# Varying a minibinder against an Asp23/Gls24 family protein

The starting design was an 84-residue minibinder that laid its second and third helices against a mostly helical face of its target, an Asp23/Gls24 family envelope stress response protein from Chloroflexota.

Target sequence: MTDPIRPPGKTTIAPEVLVTIVRLTVLSVPGVSRLATNPTEVERFFNKNTSEGIKVSVEGNVAYADVYVVLKPDLNVREVGHSIQAQVTRAISEMVGMEVGRVNVHVEDIDYVAQAEA

Starting design: SEAERLLGKLAALIRYLRSVAGDNEFLRELADTSAEVYDHVRRHIKDPDDAARFLNSFFRFLGRLLEAKDRAVYRRFVDIVYNN

Predicted structure:
Amino acid sequence: MTDPIRPPGKTTIAPEVLVTIVRLTVLSVPGVSRLATNPTEVERFFNKNTSEGIKVSVEGNVAYADVYVVLKPDLNVREVGHSIQAQVTRAISEMVGMEVGRVNVHVEDIDYVAQAEA
Amino acid sequence: SEAERLLGKLAALIRYLRSVAGDNEFLRELADTSAEVYDHVRRHIKDPDDAARFLNSFFRFLGRLLEAKDRAVYRRFVDIVYNN
Repeated sequence: MTDPIRPPGKTTIAPEVLVTIVRLTVLSVPGVSRLATNPTEVERFFNKNTSEGIKVSVEGNVAYADVYVVLKPDLNVREVGHSIQAQVTRAISEMVGMEVGRVNVHVEDIDYVAQAEA
Repeated sequence: SEAERLLGKLAALIRYLRSVAGDNEFLRELADTSAEVYDHVRRHIKDPDDAARFLNSFFRFLGRLLEAKDRAVYRRFVDIVYNN
């Protein structure tokens, strides 16, 4: 039960890396069709901790994430949302050693066309 | 050091992923993310023990993603990272 995580006083991770890790994590979750486009474009313009469909902020040693997704049809949305939250939290804490304050999952749409393509 | 050995494995993995990705967007993003992690560790993680820990965590993360998404690539990943 020892704490392998270094003290949080100095983070060395680039914000771009954290955003990319979150993106890959979200896209790997079963049930996610894609990240939502354009809803975050204005925020991305002002903040490099943001990419299309992903917004990450860090305050001290606590990370916060907002993810905007389009899901596949005929899923338990609550279970997919919880899976996204759990996997993003794990990715941040295990990769970076930061506490995770909040992971908000915003389901923007259901992609009935993606079902036909798959 | 262990960190340099792990960075060498990551570099080999990046080359492999790019060689097989083609138009596969997931594999392309994975290769690009791996390159960003490589640069981050080299430029920003001064303590070799921290670098090795970060790289091992990243390899576990990659393994989980690949095992779920692409078993052929996953087997090659295991060979590159854990068997060499």

Along binder helix 2, Glu29, Leu30 and Thr33 covered a strip formed by target Thr20, Leu24 and Leu27. Binder Glu36 hydrogen-bonded to target Thr20, and binder His40 to the backbone of target Thr12. From helix 3, Phe54, Ser57, Phe58 and Phe61 gathered around target Met95, while binder Leu65 rested on target Leu24. Binder Arg53 and Arg64 lay near like charges, target Arg6 and Arg90.

The structures were all predicted, and each verdict on binding was computed from them, not measured. Every mutation was made in the binder, and each design was compared with its parent, the best design up to that point.

## His40Thr + Phe54Met

His40Thr + Phe54Met was predicted to be neutral, so the starting design remained the parent. Threonine kept the histidine's contacts with target Ala14 and Val17 but lost target Ile13 and the bond to the Thr12 backbone. Methionine also gave up target Ile13 while staying on Met95. The hold on this target loop therefore seemed dispensable.

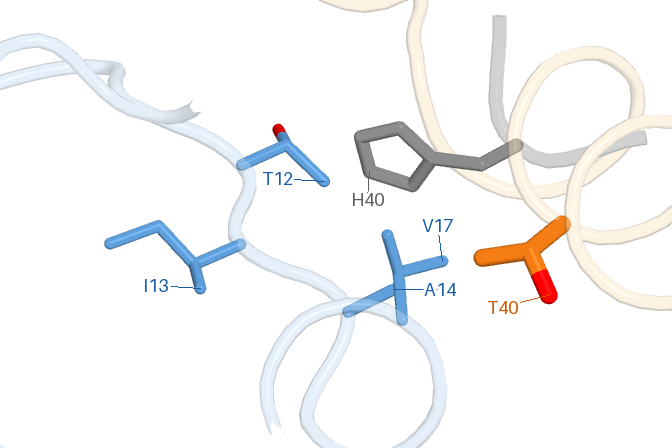
His40Thr, with the old side chain in gray, the new one in orange, and target Thr12, Ile13, Ala14 and Val17 in blue. These views use one predicted model apiece and draw its polar contacts as dashes; the description keeps to bonds found in a majority of the models.

## Phe58Ile

Predicted affinity decreased with Phe58Ile. The phenylalanine had lain against target Met95, but the mutant could not be placed reliably, leaving its contacts unknown. Aromatic rings pair well with methionine sulfur, so hydrophobicity alone may not have been enough here.

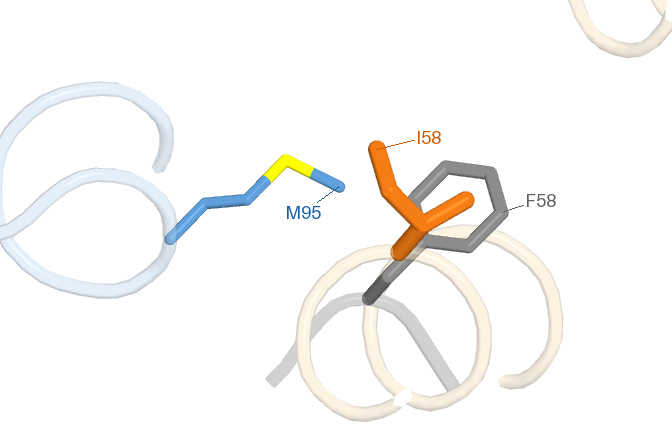
Phe58Ile beside target Met95.

## Phe58Arg

The Phe58Arg design was predicted to bind worse than the parent. It gave no dependable arrangement on the target either. Arginine put a charge where a ring had met target Met95, and together the two substitutions suggested a preference for that ring.

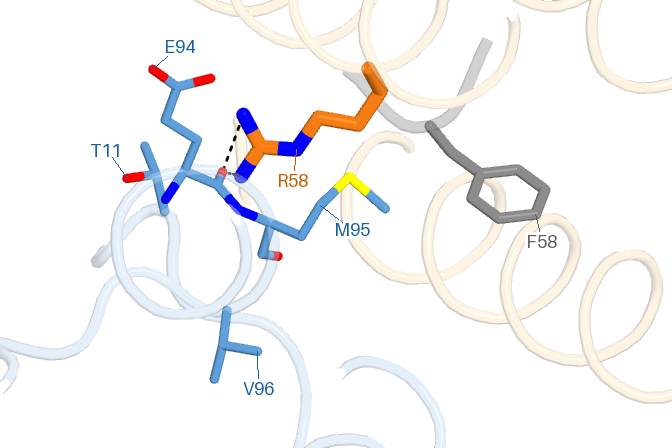
Phe58Arg with target Thr11, Glu94, Met95 and Val96.

## Asp50Ala + Phe61Asn

Asp50Ala + Phe61Asn was predicted to be deleterious. Binder Asp50 had made no consistent contact, whereas Phe61 had spanned target Ile21, Leu24, Ala91 and Met95. A small polar amide would probably suit that nonpolar patch poorly, but the new complex was too uncertain to read, and neither mutation was tested alone.

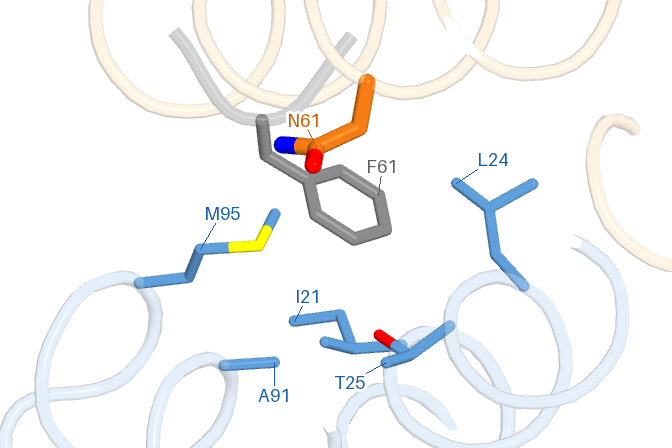
Phe61Asn among target Ile21, Leu24, Ala91 and Met95.

## Ser57Arg

With Ser57Arg, predicted affinity was far higher, and this design became the parent. Serine and arginine both touched target Met95 from helix 3, so the contacts did not explain the size of the gain. The longer side chain may have covered more of the methionine while bringing a positive charge toward target Glu94.

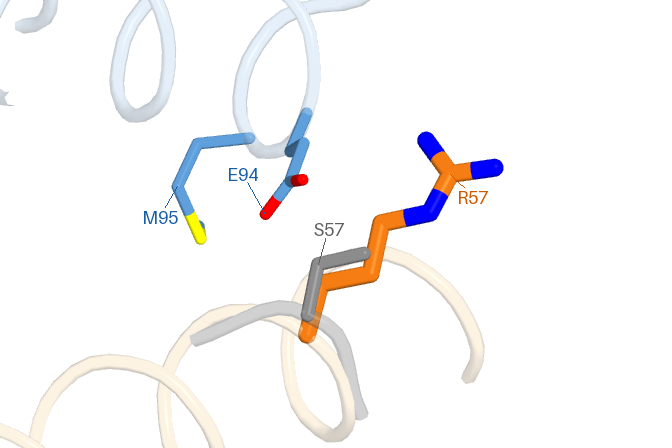
Ser57Arg beside target Glu94 and Met95.

## Phe26Ser + Phe61Ile

Phe26Ser + Phe61Ile lowered predicted affinity. In the new parent, Phe26 on helix 2 lay against target Leu24 and Ser28, but serine found no stable partner. Isoleucine at 61 kept target Leu24 and Met95 and lost Ile21 and Ala91. The binder also shifted, rearranging contacts along both helices. Losing either ring could have been responsible.

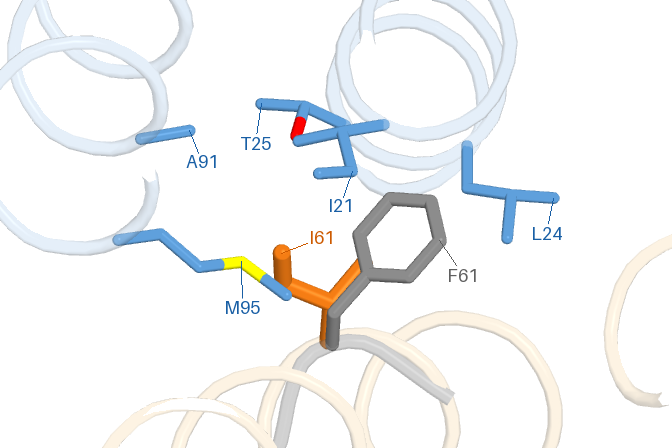
Phe61Ile near target Ile21, Leu24, Ala91 and Met95, with the old binder superimposed on the new pose.

## Lys69Leu

The design carrying Lys69Leu was predicted to bind worse. The lysine on helix 3 had only grazed target Leu27 and Ser28, and leucine settled against Ser28. This small change in contacts offered no clear reason for the decline.

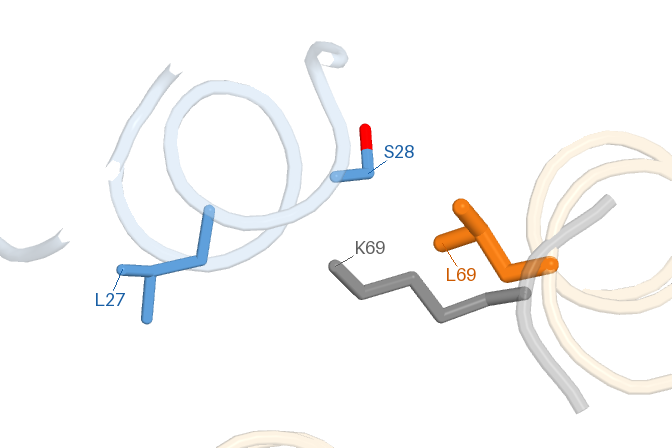
Lys69Leu next to target Leu27 and Ser28.

## Phe26Met

Predicted affinity decreased sharply with Phe26Met. The ring had covered target Leu24 and Ser28, and without it no trustworthy placement of the binder emerged. Methionine is also nonpolar, but its flexible chain probably could not replace a broad, rigid surface.

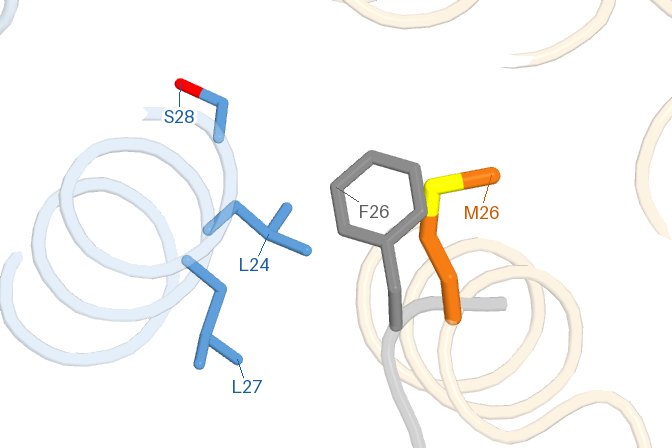
Phe26Met with target Leu24, Leu27 and Ser28.

## Glu29Leu

Glu29Leu left predicted affinity about the same and was not kept. In the parent, the glutamate touched target Arg23, Leu24 and Leu27 and formed a salt bridge with that arginine. Leucine retained only the packing on target Arg23 and Leu24. The bridge may have been worth little, or added nonpolar surface may have offset its loss.

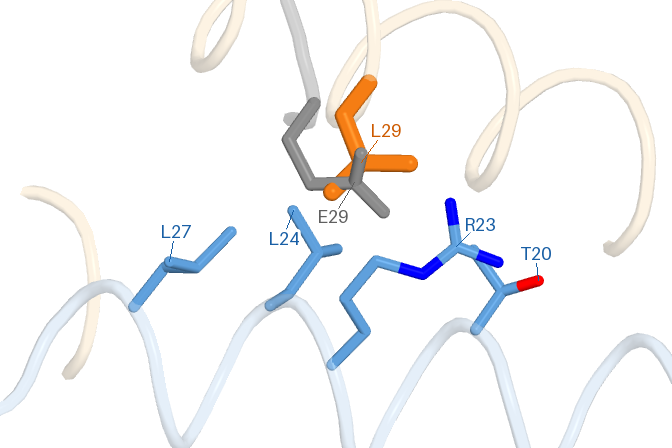
Glu29Leu facing target Thr20, Arg23, Leu24 and Leu27.

## Glu29Thr

Glu29Thr was predicted to be beneficial and joined Ser57Arg in the parent. Threonine lost the salt bridge but still touched target Arg23, Leu24 and Leu27. Binder Glu25 now paired with target Arg23 and reached Leu27, while binder Thr33 replaced Glu36 in hydrogen-bonding to target Thr20. A side chain shorter than glutamate or leucine may have let these neighbours settle more favorably.

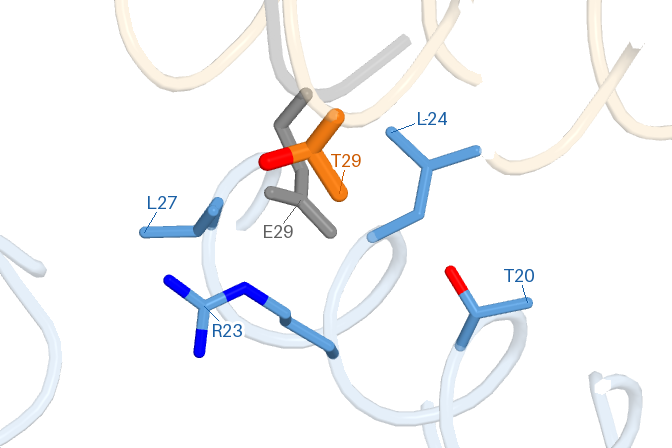
Glu29Thr facing target Thr20, Arg23, Leu24 and Leu27.

## Lys69Met

The Lys69Met design was predicted to bind about as well as the parent, which was retained. Methionine traded the lysine's hydrogen bond to the backbone of target Leu27 for packing on target Ser28. Elsewhere, binder Arg57 gained a bond to the backbone of target Met95, and binder Glu25 lost its salt bridge. Leucine at 69 had touched the same serine in an earlier parent, so that contact did not explain their different outcomes.

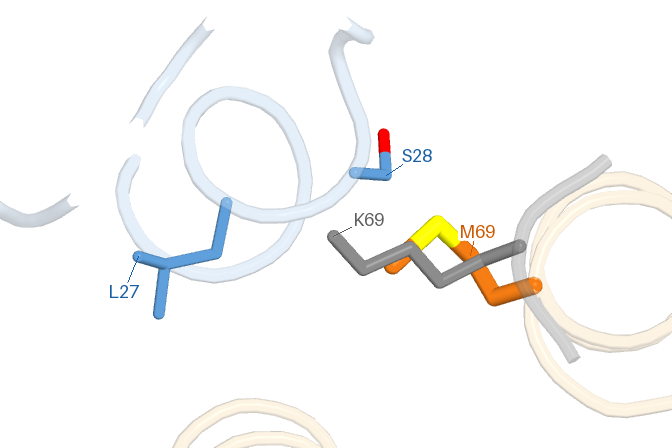
Lys69Met next to target Leu27 and Ser28.

## Phe26Leu

Phe26Leu was predicted to be strongly deleterious. Phenylalanine had spread across target Leu24, Leu27 and Ser28, whereas leucine only brushed Leu24. As with methionine, a nonpolar side chain without the ring's reach and flat shape appeared inadequate.

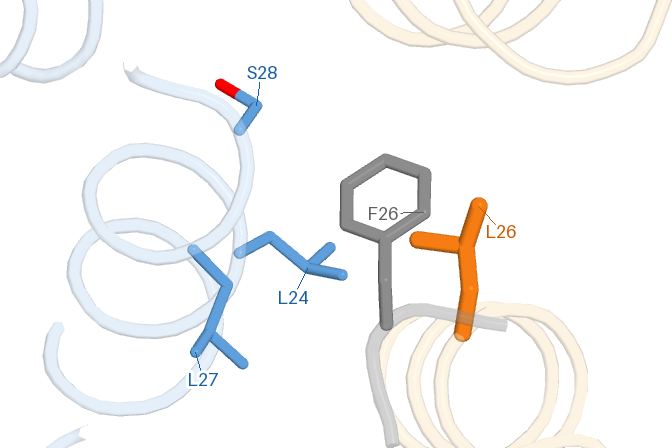
Phe26Leu with target Leu24, Leu27 and Ser28.

## Leu30Tyr

Predicted affinity was much lower with Leu30Tyr. Tyrosine kept the leucine's contact with target Leu24 and added a hydrogen bond to target Ser28. However, binder Phe26 came off target Leu24, and binder Glu25 lost target Arg23 and Leu27. The bulky ring probably crowded its neighbours, costing more than a new hydrogen bond could repay.

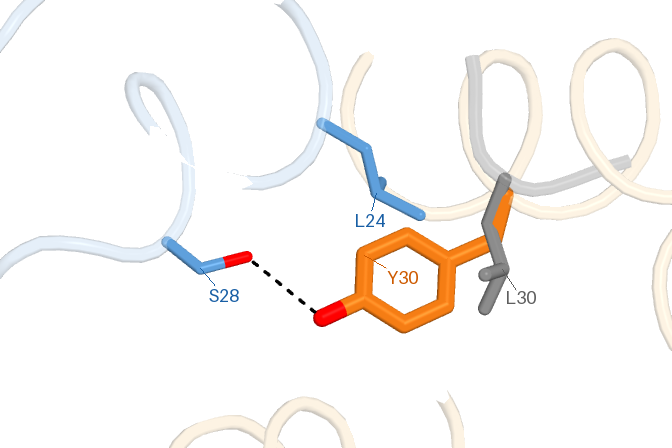
Leu30Tyr beside target Leu24 and Ser28.

## Asp32Glu + Glu36Leu

Predicted affinity increased with Asp32Glu + Glu36Leu, and both mutations were carried forward. Position 32 made no lasting target contact in either form. At 36, glutamate had rested on target Thr20, and leucine reached both Thr20 and Glu16. Polar residues also have carbon atoms to pack against, which could explain the gain, although the two mutations were not separated.

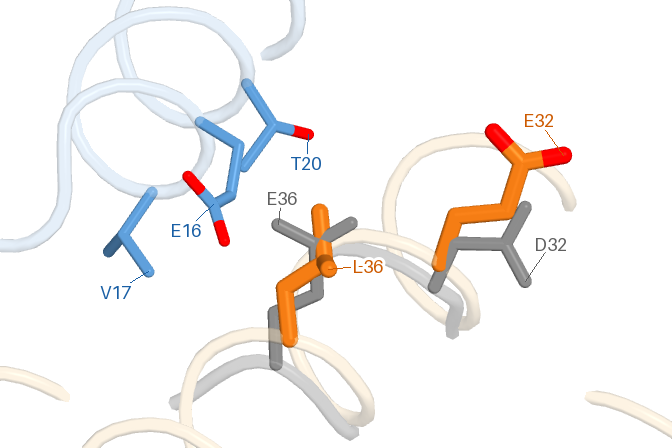
Asp32Glu + Glu36Leu with target Glu16, Val17 and Thr20.

## Leu30Ala

The Leu30Ala design was predicted to bind better and became the parent. Alanine touched target Leu24 as leucine had, so the contacts alone gave no explanation. The order of alanine, then leucine, then tyrosine suggested a tight space in which a small side chain let helix 2 sit more comfortably.

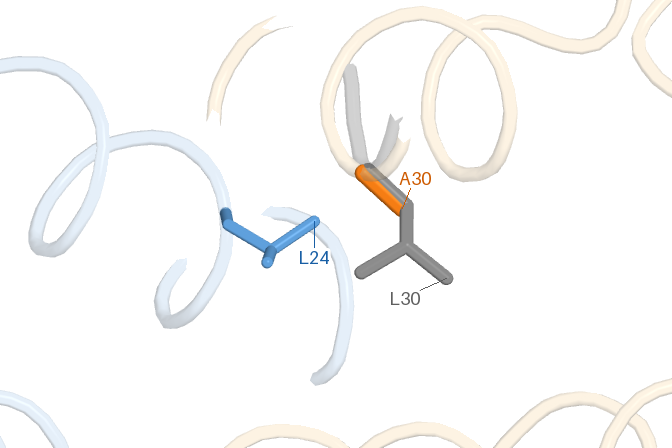
Leu30Ala beside target Leu24.

## Phe26Ile + Phe61Val

For Phe26Ile + Phe61Val, predicted affinity was lower. Isoleucine at 26 kept target Leu27 but lost Leu24 and Ser28. Valine at 61 touched target Glu94 and Met95 and no longer reached Ile21, Leu24 or Ala91. Both positions thus withdrew from target Leu24, a plausible cause that could not be divided between them.

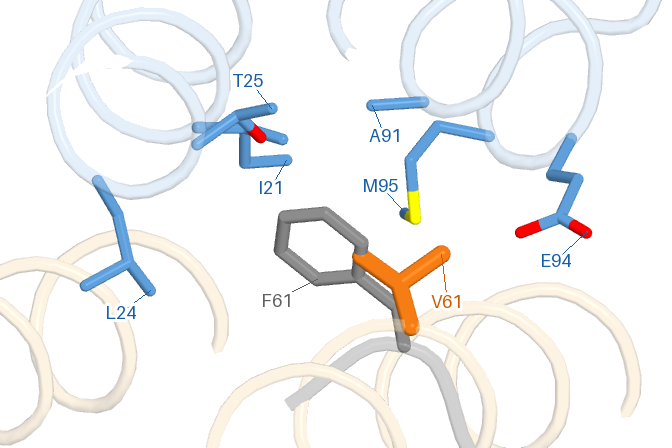
Phe61Val among target Ile21, Leu24, Ala91, Glu94 and Met95.

## Leu36His

Leu36His was predicted to be neutral, and leucine stayed. Histidine preserved the packing on target Glu16 and Thr20 and added Val17. Binder Arg57 gained a bond to the target backbone, while binder His40 lost its own and binder Arg64 lost a salt bridge with target Glu94. Position 36 seemed to accept either a polar ring or an aliphatic chain covering this surface.

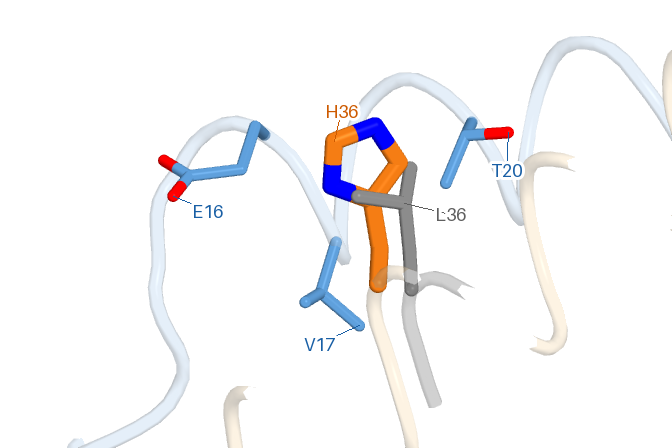
Leu36His with target Glu16, Val17 and Thr20.

## Thr33Met + Leu65Tyr

The Thr33Met + Leu65Tyr design was predicted to bind far worse. Threonine had hydrogen-bonded to the side chain and backbone of target Thr20. Methionine, lacking a hydroxyl, still touched target Thr20 and Ile21 but lost those bonds and Leu24. Tyrosine at 65 stayed on target Ser28 and exchanged Leu24 for Thr25. Binder Ala30 also left target Leu24, suggesting that one or both larger side chains had wedged the surfaces apart.

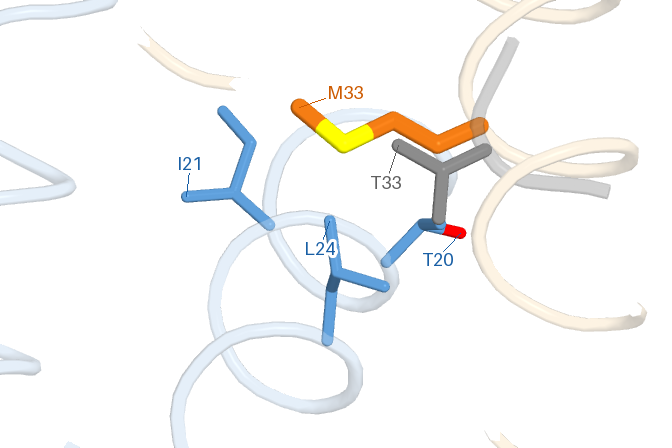
Thr33Met near target Thr20, Ile21 and Leu24.

## Thr29Asp + Leu36Lys

Thr29Asp + Leu36Lys decreased predicted affinity. Aspartate formed a salt bridge with target Arg23 and stayed on Leu27, but lost the threonine's contact with Leu24. Lysine remained on target Thr20 and lost Glu16 despite their opposite charges. Reduced packing at either site may have outweighed the new charge pair.

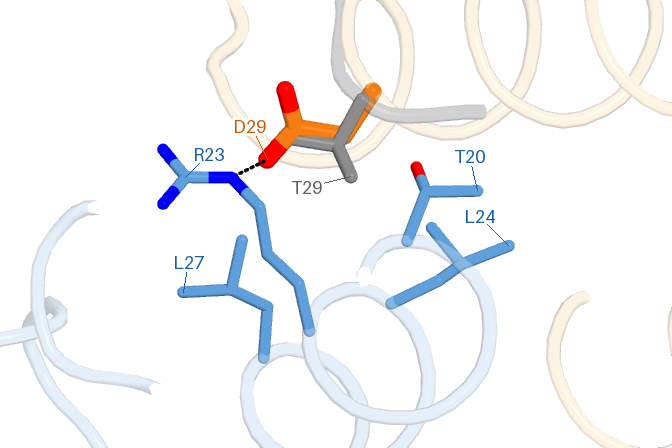
Thr29Asp facing target Thr20, Arg23, Leu24 and Leu27.

## Glu29Thr + Leu30Ala + Asp32Glu + Glu36Leu + Ser57Arg

The best design overall carried these five mutations. It was predicted to bind far better than the starting design, and its interface was modelled with confidence.

Final design: SEAERLLGKLAALIRYLRSVAGDNEFLRTAAETSALVYDHVRRHIKDPDDAARFLNRFFRFLGRLLEAKDRAVYRRFVDIVYNN

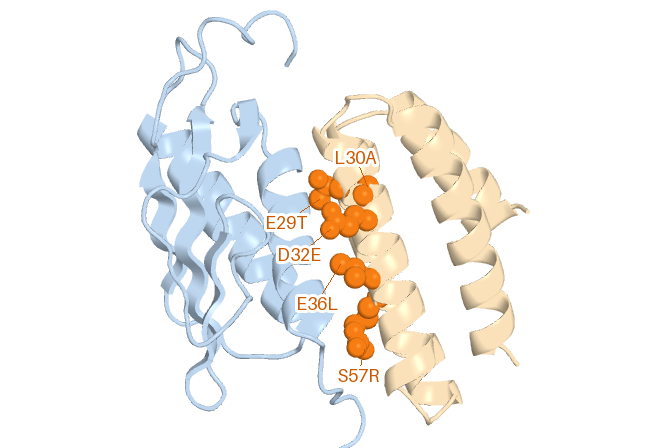
The whole final complex, with the target in pale blue, the binder in pale orange and the side chains that differ from the start as orange spheres.

## What this target wanted from a binder

The predictions favored two helices fitted closely around target Leu24 and Met95, with phenylalanine at binder positions 26, 58 and 61. Single mutations supported the first two, while position 61 was only changed alongside others. Arginine at binder position 57, beside target Met95 and finally bonded to the Glu94 backbone, gave the largest predicted gain.

On helix 2, the predictions favored compact residues opposite target Leu24: threonine at 29, alanine at 30 and, on less direct evidence, a hydrogen-bonding threonine at 33. Leucine or histidine served at 36, over target Glu16 and Thr20. Binder positions 40 and 54 tolerated threonine and methionine together, and 69 tolerated methionine but not leucine.

The predictions argued against replacing those three rings, adding bulk at binder position 30, or enlarging 33 and 65 together. They also gave no support to gaining a hydrogen bond or salt bridge at the expense of packing on target Leu24.